The target is a DUF6894 domain-containing protein from Microvirga, and the sequence used here may be just one domain of it. The site is a patch of β-strands and neighbouring loops, where aromatic side chains mix with charged ones. The binder is an antibody Fv, numbered sequentially along each chain. Every structure and outcome here is a prediction, and none rests on measured binding.

Target sequence: MPRYFFDTYDGERFFPDEEGQELEDTEAAKREAERALSDMARDGLPDGDQRSFIVSVRAEAGQVVLRAALSLVVEYPSRAQD

Starting design: VH: QVQLKQSDAELVKPGASVKISCKASGYDITWAIIHWVKQKPEQGLDWIGYIMYMGGVVKYNEKFKDKVTLTADKSSSTASMHLNSLTSEDSAVYFCKRELDNEYYWGQGTTLTVSS VL: DILMTQSHKFMSTSVGDRVSITCKASQDIYHFLAWYQQKPGRSPKVLIYSYENRHTGVPDRFTGSGSGTDFTLTISNVQSEDLTDYFCQQHLKLPVTFGVGTKLELK

The predicted pose of the binder on its target:
């Protein structure tokens, strides 16, 4: 099975994946990336009004085959009278 | 090869505003994190903040949030930093730094001189 | 804010020597430390990321070590081009913070 590496950015720090994980295909890798984003958000939120989480999935040859992001943005609309 | 080209040195008067640009060549800025850093002579580096085009996220160091506005334009692959109400304390070299996929590229720096 | 302290602003050395530059964080930053080299008039250049990993193209004579709060950049067999400024950076928490730097000078 192909090996994929899941480099993560939690909005403050970058974590290169040096071990990797053997998965059937890029669709399986995409699902793992989405799970990683969910886990990062669960661990990292709440944290203010803006936060982004990114996963870059690398193939064994080193090229990035997909990226995924999860972002929280909170807006406080103006208190205009009307 | 990826390069960051910053705008030219600026000489401005106190009270004015300035925009310093940082143009990426070789890649667009969609997934990049563009950091801005201030360096005064004989002093350390101060992190100003970052902007991430994906998701529309901007983070500021609290000490600069009333001084600085960060923007990014995907069509021109340019990140910009607007500095307002300039004083002599704003005289420094300003760097942009692109972070993507554990790669860090620094612009060449833009010298800002605020003088009467 | 996490304070990064480099206790020596200047250090004297000779070509061929071994020198160690230290950096101390005000709290545990685990392995989230980078080392930079900066020559006069130039932008910073990353030497070490994640406290011990040499960036691509960085000579073997540069090594990073430490953990937690105490980190060291060691330069073995110092070359003349190494006589410049070095500073550490933490990236565990925003705001990103830097050491004020250590300048290596010829003895």
């Amino acid at each position: 099975m192909p090996r994929y590496f899941f480099d993560t950015y939690d909005g403050e720090r970058f974590f290169p994946d040096e071990e990797g994980q053997e998965l059937e295909d890029t669709e399986a890798a995409k699902r793992e990336a989405e799970r990683a984003l969910s886990d990062m958000a669960r661990d990292g939120l709440p944290d203010g009004d803006q936060r982004s989480f990114i996963v870059s999935v690398r193939a064994e040859a080193g090229q990035v085959v997909l990226r995924a992001a999860l972002s929280l943005v909170v807006e406080y609309p103006s208190r205009a009278q009307d | 090869q990826v390069q960051l080209k910053q705008s030219d040195a600026e000489l401005v008067k106190p009270g004015a505003s300035v925009k310093i640009s940082c143009k990426a060549s070789g890649y667009d800025i969609t997934w990049a994190i563009i950091h801005w850093v201030k360096q005064k002579p004989e002093q350390g580096l101060d992190w100003i903040g970052y902007i991430m085009y994906m998701g529309g996220v901007v983070k500021y160091n609290e000490k600069f949030k009333d001084k600085v506005t960060l923007t990014a334009d995907k069509s021109s692959s340019t990140a910009s930093m607007h500095l307002n109400s300039l004083t002599s304390e704003d005289s420094a070299v300003y760097f942009c730094k692109r972070e993507l996929d554990n790669e860090y590229y620094w612009g060449q720096g833009t010298t800002l001189t605020v003088s009467s | 804010d996490i304070l990064m302290t480099q206790s020596h602003k200047f250090m004297s050395t000779s070509v061929g020597d071994r020198v160690s530059i230290t950096c101390k964080a005000s709290q545990d930053i685990y392995h989230f430390l980078a080392w930079y080299q900066q020559k006069p008039g130039r932008s910073p250049k990353v030497l070490i990321y994640s406290y011990e990993n040499r960036h691509t193209g960085v000579p073997d004579r540069f090594t990073g070590s430490g953990s937690g709060t105490d980190f060291t950049l060691t330069i073995s067999n110092v070359q003349s081009e190494d006589l410049t400024d070095y500073f550490c950076q933490q990236h565990l928490k925003l705001p990103v913070t830097f050491g004020v730097g250590t300048k290596l000078e010829l003895k």

At the outset, the heavy chain covers the strands around target Tyr9, Ser52 and Arg67, while the light chain meets the loop from Glu12 to Phe15. Each variant is made from the best design so far, the incumbent, and compared with it.

What does heavy-chain Lys59Arg do? Predicted binding is stronger, and this variant becomes the incumbent. The lysine hydrogen-bonds to the backbone of target Gln50, whereas the arginine forms a salt bridge with Asp47, despite lying near the like-charged Arg51. Heavy-chain Trp31 also gains packing on target Ile54, and light-chain Leu92 a backbone hydrogen bond to target Arg13. Arginine's longer reach toward the acid probably contributes.

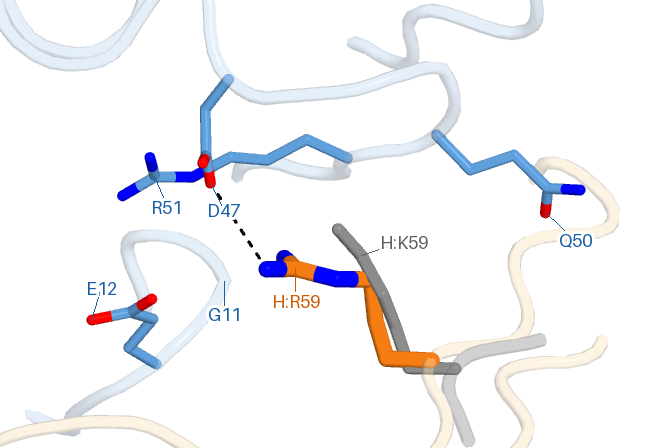
Heavy-chain Lys59Arg, with the old side chain gray, the new one orange, and target residues including Asp47, Gln50 and Arg51 blue. The close-ups each come from a single predicted structure, whose polar contacts are dashed; the text follows the consensus of the predictions, so the two can differ.

How does heavy-chain Tyr50Lys fare? Predicted affinity is about the same, so the tyrosine stays. Its ring packs on target Tyr9 and its hydroxyl bonds to the Gly11 backbone; lysine instead hydrogen-bonds to Tyr9 and the Glu12 backbone. Heavy-chain Met54 gains a bond to target Ser52, while heavy-chain Val58 and light-chain Leu94 lose contacts. A long hydrogen-bond donor seems able to stand in here.

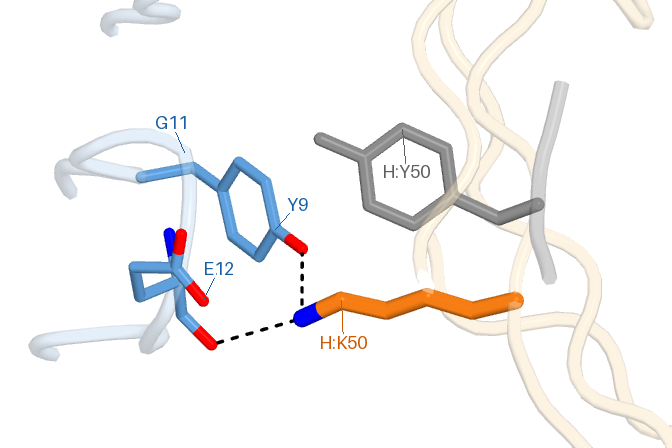
Heavy-chain Tyr50Lys beside target Tyr9, Gly11 and Glu12.

What comes of heavy-chain Met52Phe? The variant is a much better predicted binder and takes over as incumbent. Methionine lies against target Tyr9, Ser52 and Ile54. Phenylalanine keeps the latter two and trades Tyr9 for Ala69, and heavy-chain Gly55 gains a backbone hydrogen bond to target Ser71. A broad, rigid ring likely covers these small and aliphatic strand residues better than a flexible chain.

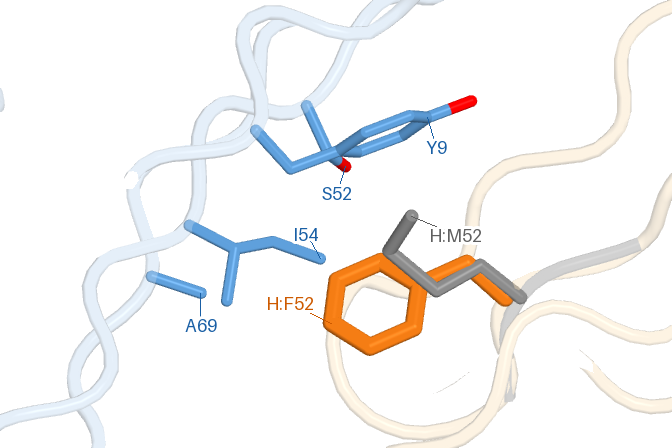
Heavy-chain Met52Phe with target Tyr9, Ser52, Ile54 and Ala69.

What about heavy-chain Val58Thr? Predicted binding holds level, and the change is not kept. Both residues hydrogen-bond to target Gln50 through their backbone, and threonine adds a side-chain bond. That may bring little because a hydroxyl can bond just as well to water.

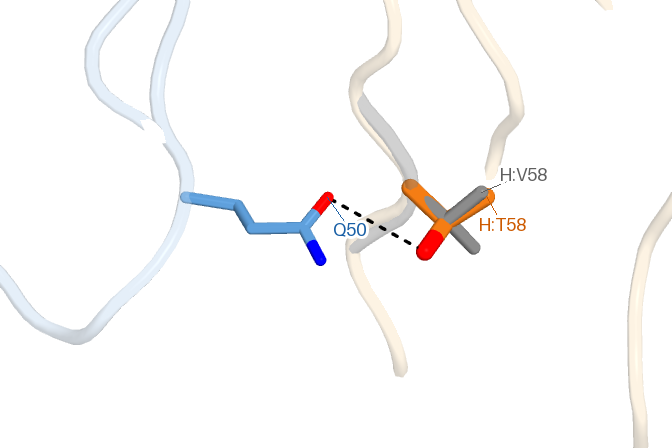
Heavy-chain Val58Thr next to target Gln50.

What follows from heavy-chain Tyr50Ile? It is predicted to impair binding severely and is dropped. Isoleucine only grazes target Tyr9 and cannot bond to the Gly11 backbone, and heavy-chain Val57 comes away from target Arg51 and Ser52. Unlike tyrosine and lysine, it offers neither length nor a donor, which may explain the loss.

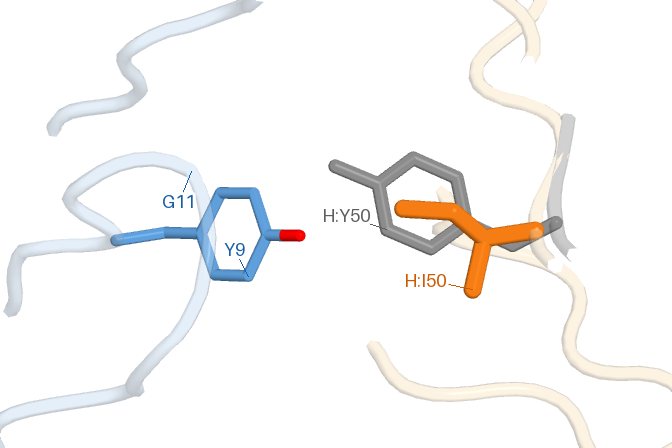
Heavy-chain Tyr50Ile near target Tyr9 and Gly11.

How does the design respond to heavy-chain Leu100Gly? Predicted affinity is far lower, so leucine remains. Its packing on target Arg67 gives way to a faint contact with Phe14. The surrounding CDR-H3 loop shifts too: Asp101 loses its bond to target Ser56 and nears the like-charged Asp7, while Asn102 leaves target Phe14. Heavy-chain Glu99 gains packing on target Tyr9 and Phe14, apparently too little to compensate. A bulky side chain at 100 probably holds the loop in place.

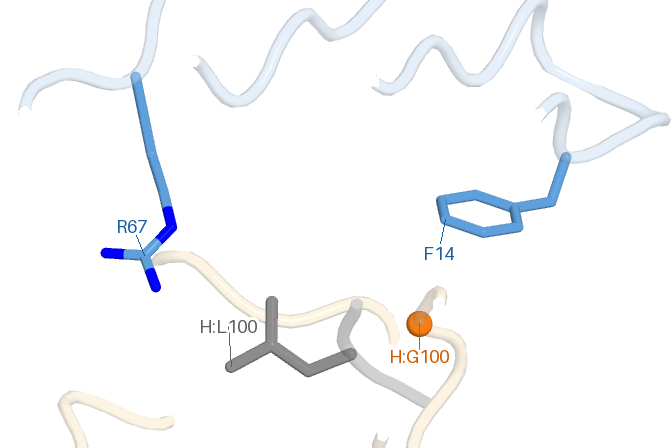
Heavy-chain Leu100Gly with target Phe14 and Arg67.

Where does heavy-chain Asn102Val lead? This variant is predicted to bind much worse and is set aside. Asparagine rests on target Phe14, but valine meets Pro16. Target Arg67 loses heavy-chain Leu100 and picks up heavy-chain Tyr27. Replacing the neutral amide may disturb how the whole loop sits.

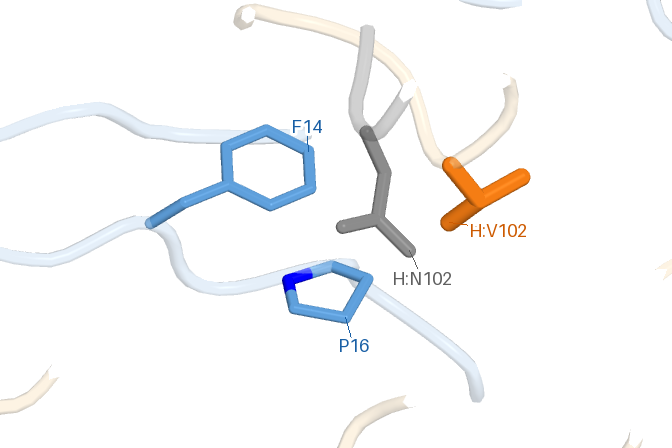
Heavy-chain Asn102Val beside target Phe14 and Pro16.

What is the effect of light-chain Leu92Val? Predicted binding is essentially unchanged, and the incumbent stands. Valine preserves both the packing on target Arg13 and the backbone hydrogen bond to it, suggesting that leucine's extra length is dispensable.

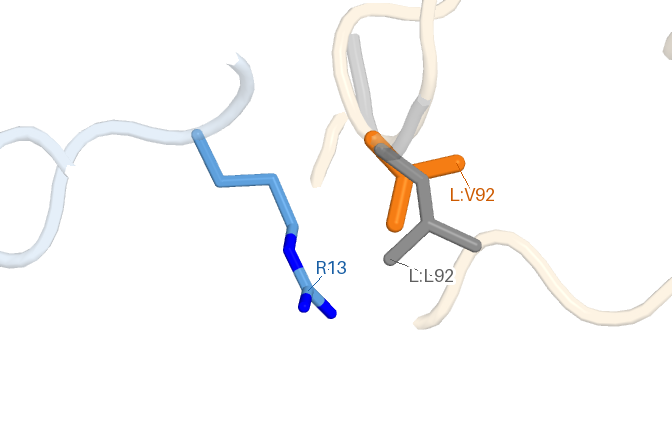
Light-chain Leu92Val next to target Arg13.

And heavy-chain Leu100Ile? It is an equally good predicted binder, and leucine is retained. Isoleucine packs on target Arg67 as leucine does. Taken with the glycine variant, this suggests that hydrophobic bulk against the arginine matters more than exact branching.

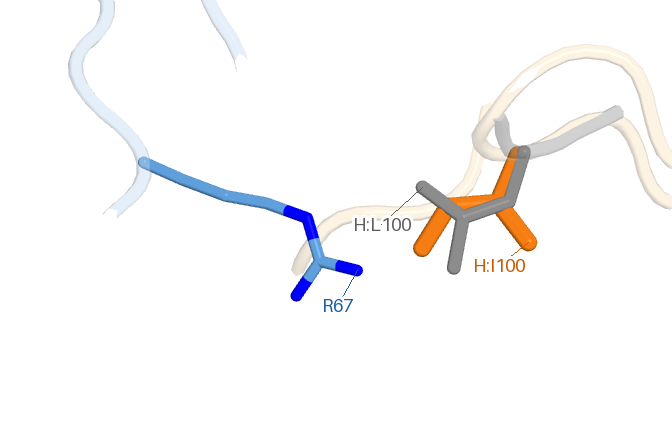
Heavy-chain Leu100Ile against target Arg67.

What happens with light-chain Leu92Asn? The change is predicted to improve binding, making this the new incumbent. Leucine's packing and backbone bond with target Arg13 both go, and asparagine only brushes Glu12 and Arg13. The contacts do not explain the gain, though a polar residue might suit this charged loop better than leucine or valine.

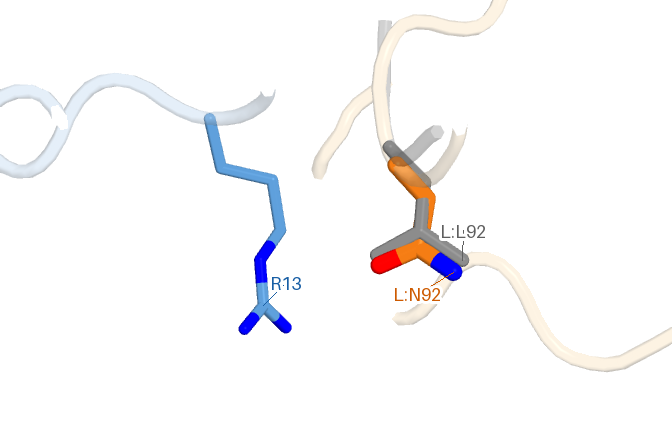
Light-chain Leu92Asn near target Arg13.

How does light-chain Asn53Lys turn out? Predicted affinity stays about level, and the change is left behind. Asparagine has no lasting contact with the target, while lysine forms a salt bridge with Glu18. At the rim of the site, water probably screens such a pair.

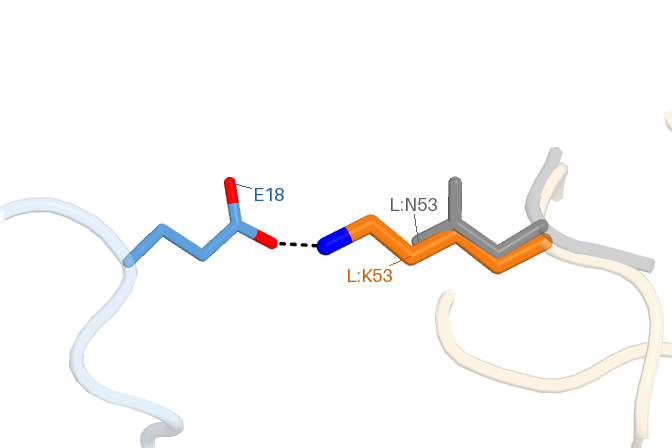
Light-chain Asn53Lys with target Glu18.

What does heavy-chain Gly55Ser bring? The variant is predicted to bind about as well, so glycine stays. Its backbone hydrogen bond to target Ser71 is replaced by one from the serine side chain, seemingly an even trade.

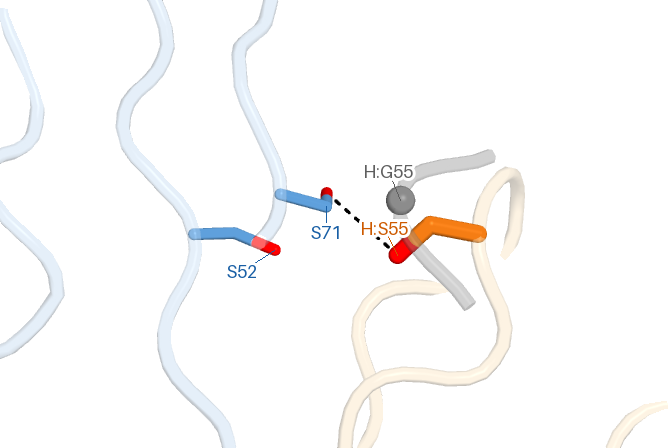
Heavy-chain Gly55Ser beside target Ser52 and Ser71.

How does heavy-chain Val58Thr do now that light-chain Asn92 is present? Predicted binding is again no different, and valine remains. Threonine once more keeps the backbone bond to target Gln50 and adds its own, to no evident benefit.

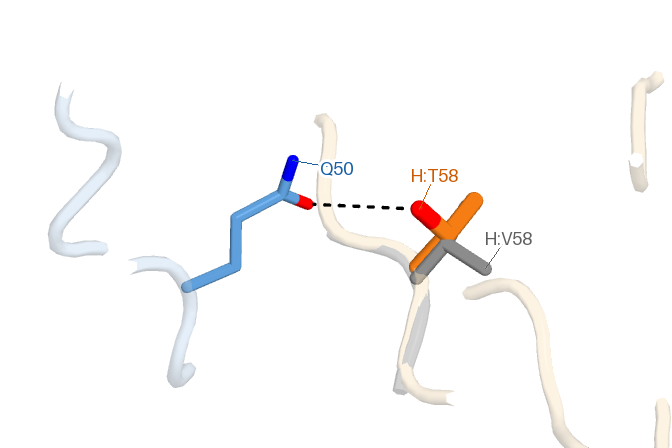
Heavy-chain Val58Thr and target Gln50 in the later variant.

What results from heavy-chain Asn102Asp? This is a far poorer predicted binder and is discarded. Aspartate still packs on target Phe14, so that contact alone is not enough. Heavy-chain Asp101 now lies near target Asp7, and heavy-chain Ile33 replaces Trp31 on target Ile54. Added negative charge may be unwelcome here, and since valine also does badly, the position seems to favor a neutral, polar side chain.

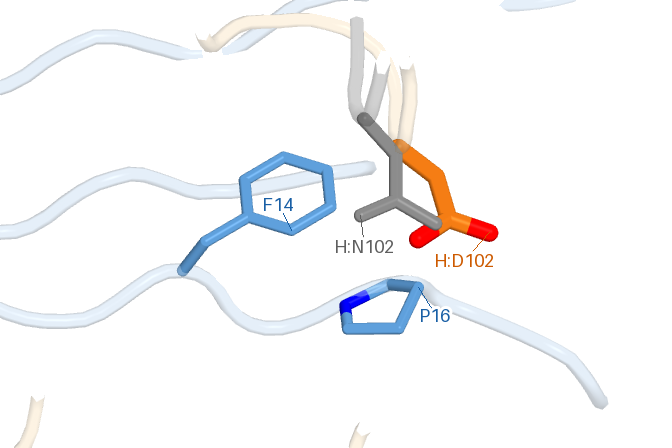
Heavy-chain Asn102Asp with target Phe14 and Pro16.

What of heavy-chain Gly56Arg? Predicted affinity is much the same, and the incumbent holds. Both residues merely skim target Gln50 and Val73, so the large new side chain presumably points into solvent.

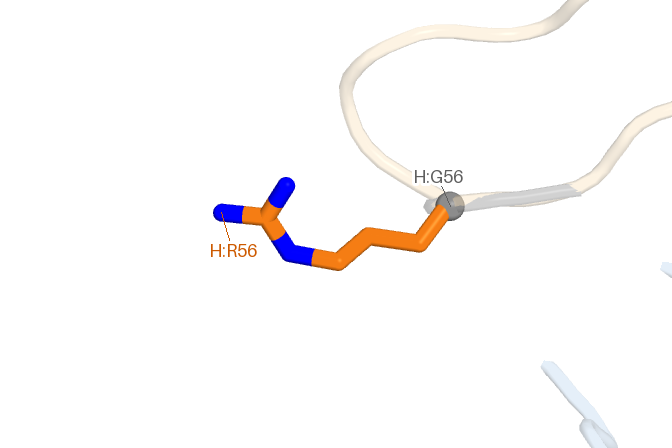
Heavy-chain Gly56Arg, with no target residue close enough to be drawn.

How does heavy-chain Val57Ile compare? Predicted binding is weaker, so valine is kept. Isoleucine retains the packing on target Gln50, Arg51 and Ser52 and extends it to Ser71, but heavy-chain Arg59 loses its salt bridge with target Asp47. The extra bulk may nudge this stretch of CDR-H2 out of position.

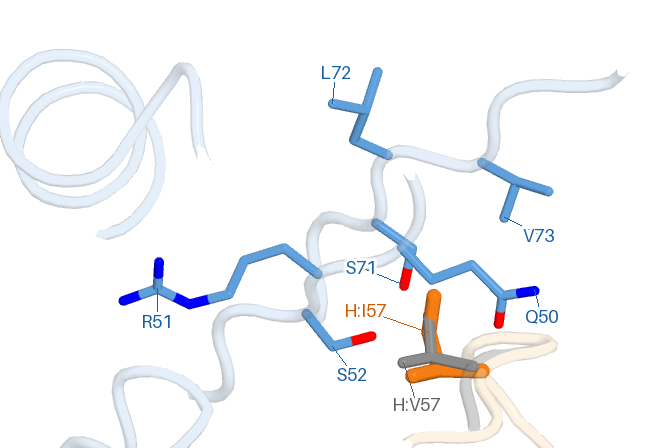
Heavy-chain Val57Ile among target Gln50, Arg51, Ser52 and Ser71.

What does heavy-chain Tyr50Glu give? It is predicted to bind far worse and is not adopted. Glutamate hydrogen-bonds to target Tyr9 but gives up the ring packing and the bond to the Gly11 backbone, which heavy-chain Arg59 now takes. Heavy-chain Ile33 and Asp101 gain packing on target Ile54 and Val64, respectively. Across the variants at 50, the likely requirement is a long donor that reaches the loop backbone: tyrosine and lysine qualify, while isoleucine and glutamate do not.

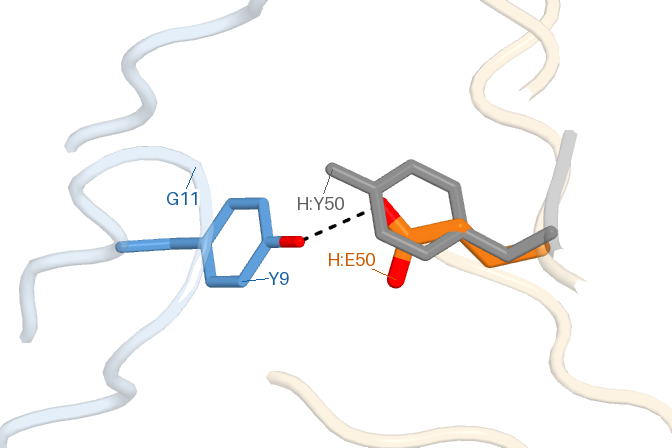
Heavy-chain Tyr50Glu near target Tyr9 and Gly11.

What happens with heavy-chain Asp101Pro? Predicted affinity is lower, and aspartate stays. Its hydrogen bond to target Ser56 and salt bridge with Arg67 give way to proline packing on Asp7 and Phe14. Heavy-chain Leu100 and Asn102 lose their packing too, and heavy-chain Ile33 again replaces Trp31 on target Ile54. Both the missing charge and proline's constrained backbone could be responsible.

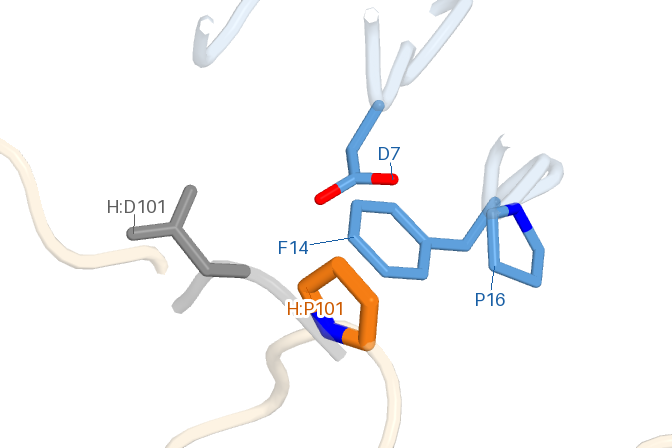
Heavy-chain Asp101Pro with target Asp7, Phe14 and Pro16, the old binder laid onto the new pose.

The best design overall carries heavy-chain Lys59Arg and Met52Phe with light-chain Leu92Asn. It is a much better predicted binder than the starting design, and its interface is modelled with confidence.

Final design: VH: QVQLKQSDAELVKPGASVKISCKASGYDITWAIIHWVKQKPEQGLDWIGYIFYMGGVVRYNEKFKDKVTLTADKSSSTASMHLNSLTSEDSAVYFCKRELDNEYYWGQGTTLTVSS VL: DILMTQSHKFMSTSVGDRVSITCKASQDIYHFLAWYQQKPGRSPKVLIYSYENRHTGVPDRFTGSGSGTDFTLTISNVQSEDLTDYFCQQHNKLPVTFGVGTKLELK

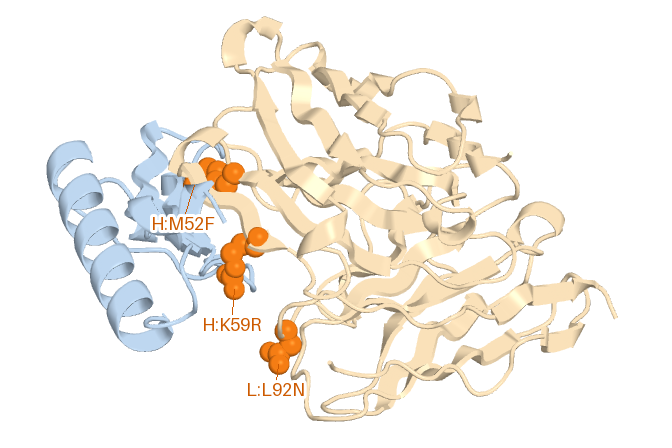
The whole final complex, with the target pale blue, the binder pale orange and the side chains that differ from the start as orange spheres.

For this target, the predictions favor a heavy chain with an aromatic ring at 52 over target Ser52, Ile54 and Ala69, arginine at 59 toward Asp47, and a long donor at 50 for the Gly11–Glu12 backbone. In CDR-H3 they favor leucine or isoleucine at 100 against target Arg67, aspartate at 101 for Arg67 and Ser56, and asparagine at 102 on Phe14. Light-chain 92 does best with asparagine, for unclear reasons. Heavy-chain Trp31 and Ile33 and light-chain Phe32 and Leu94 also pack at the interface but are never varied.

The predictions argue against short nonpolar or acidic residues at heavy-chain 50 and 102, extra bulk at 57, glycine at 100 and proline at 101. Added polar contacts, such as those from heavy-chain Thr58 and light-chain Lys53, bring no predicted gain, so judge a change by what it preserves across the interface as well as by what it adds.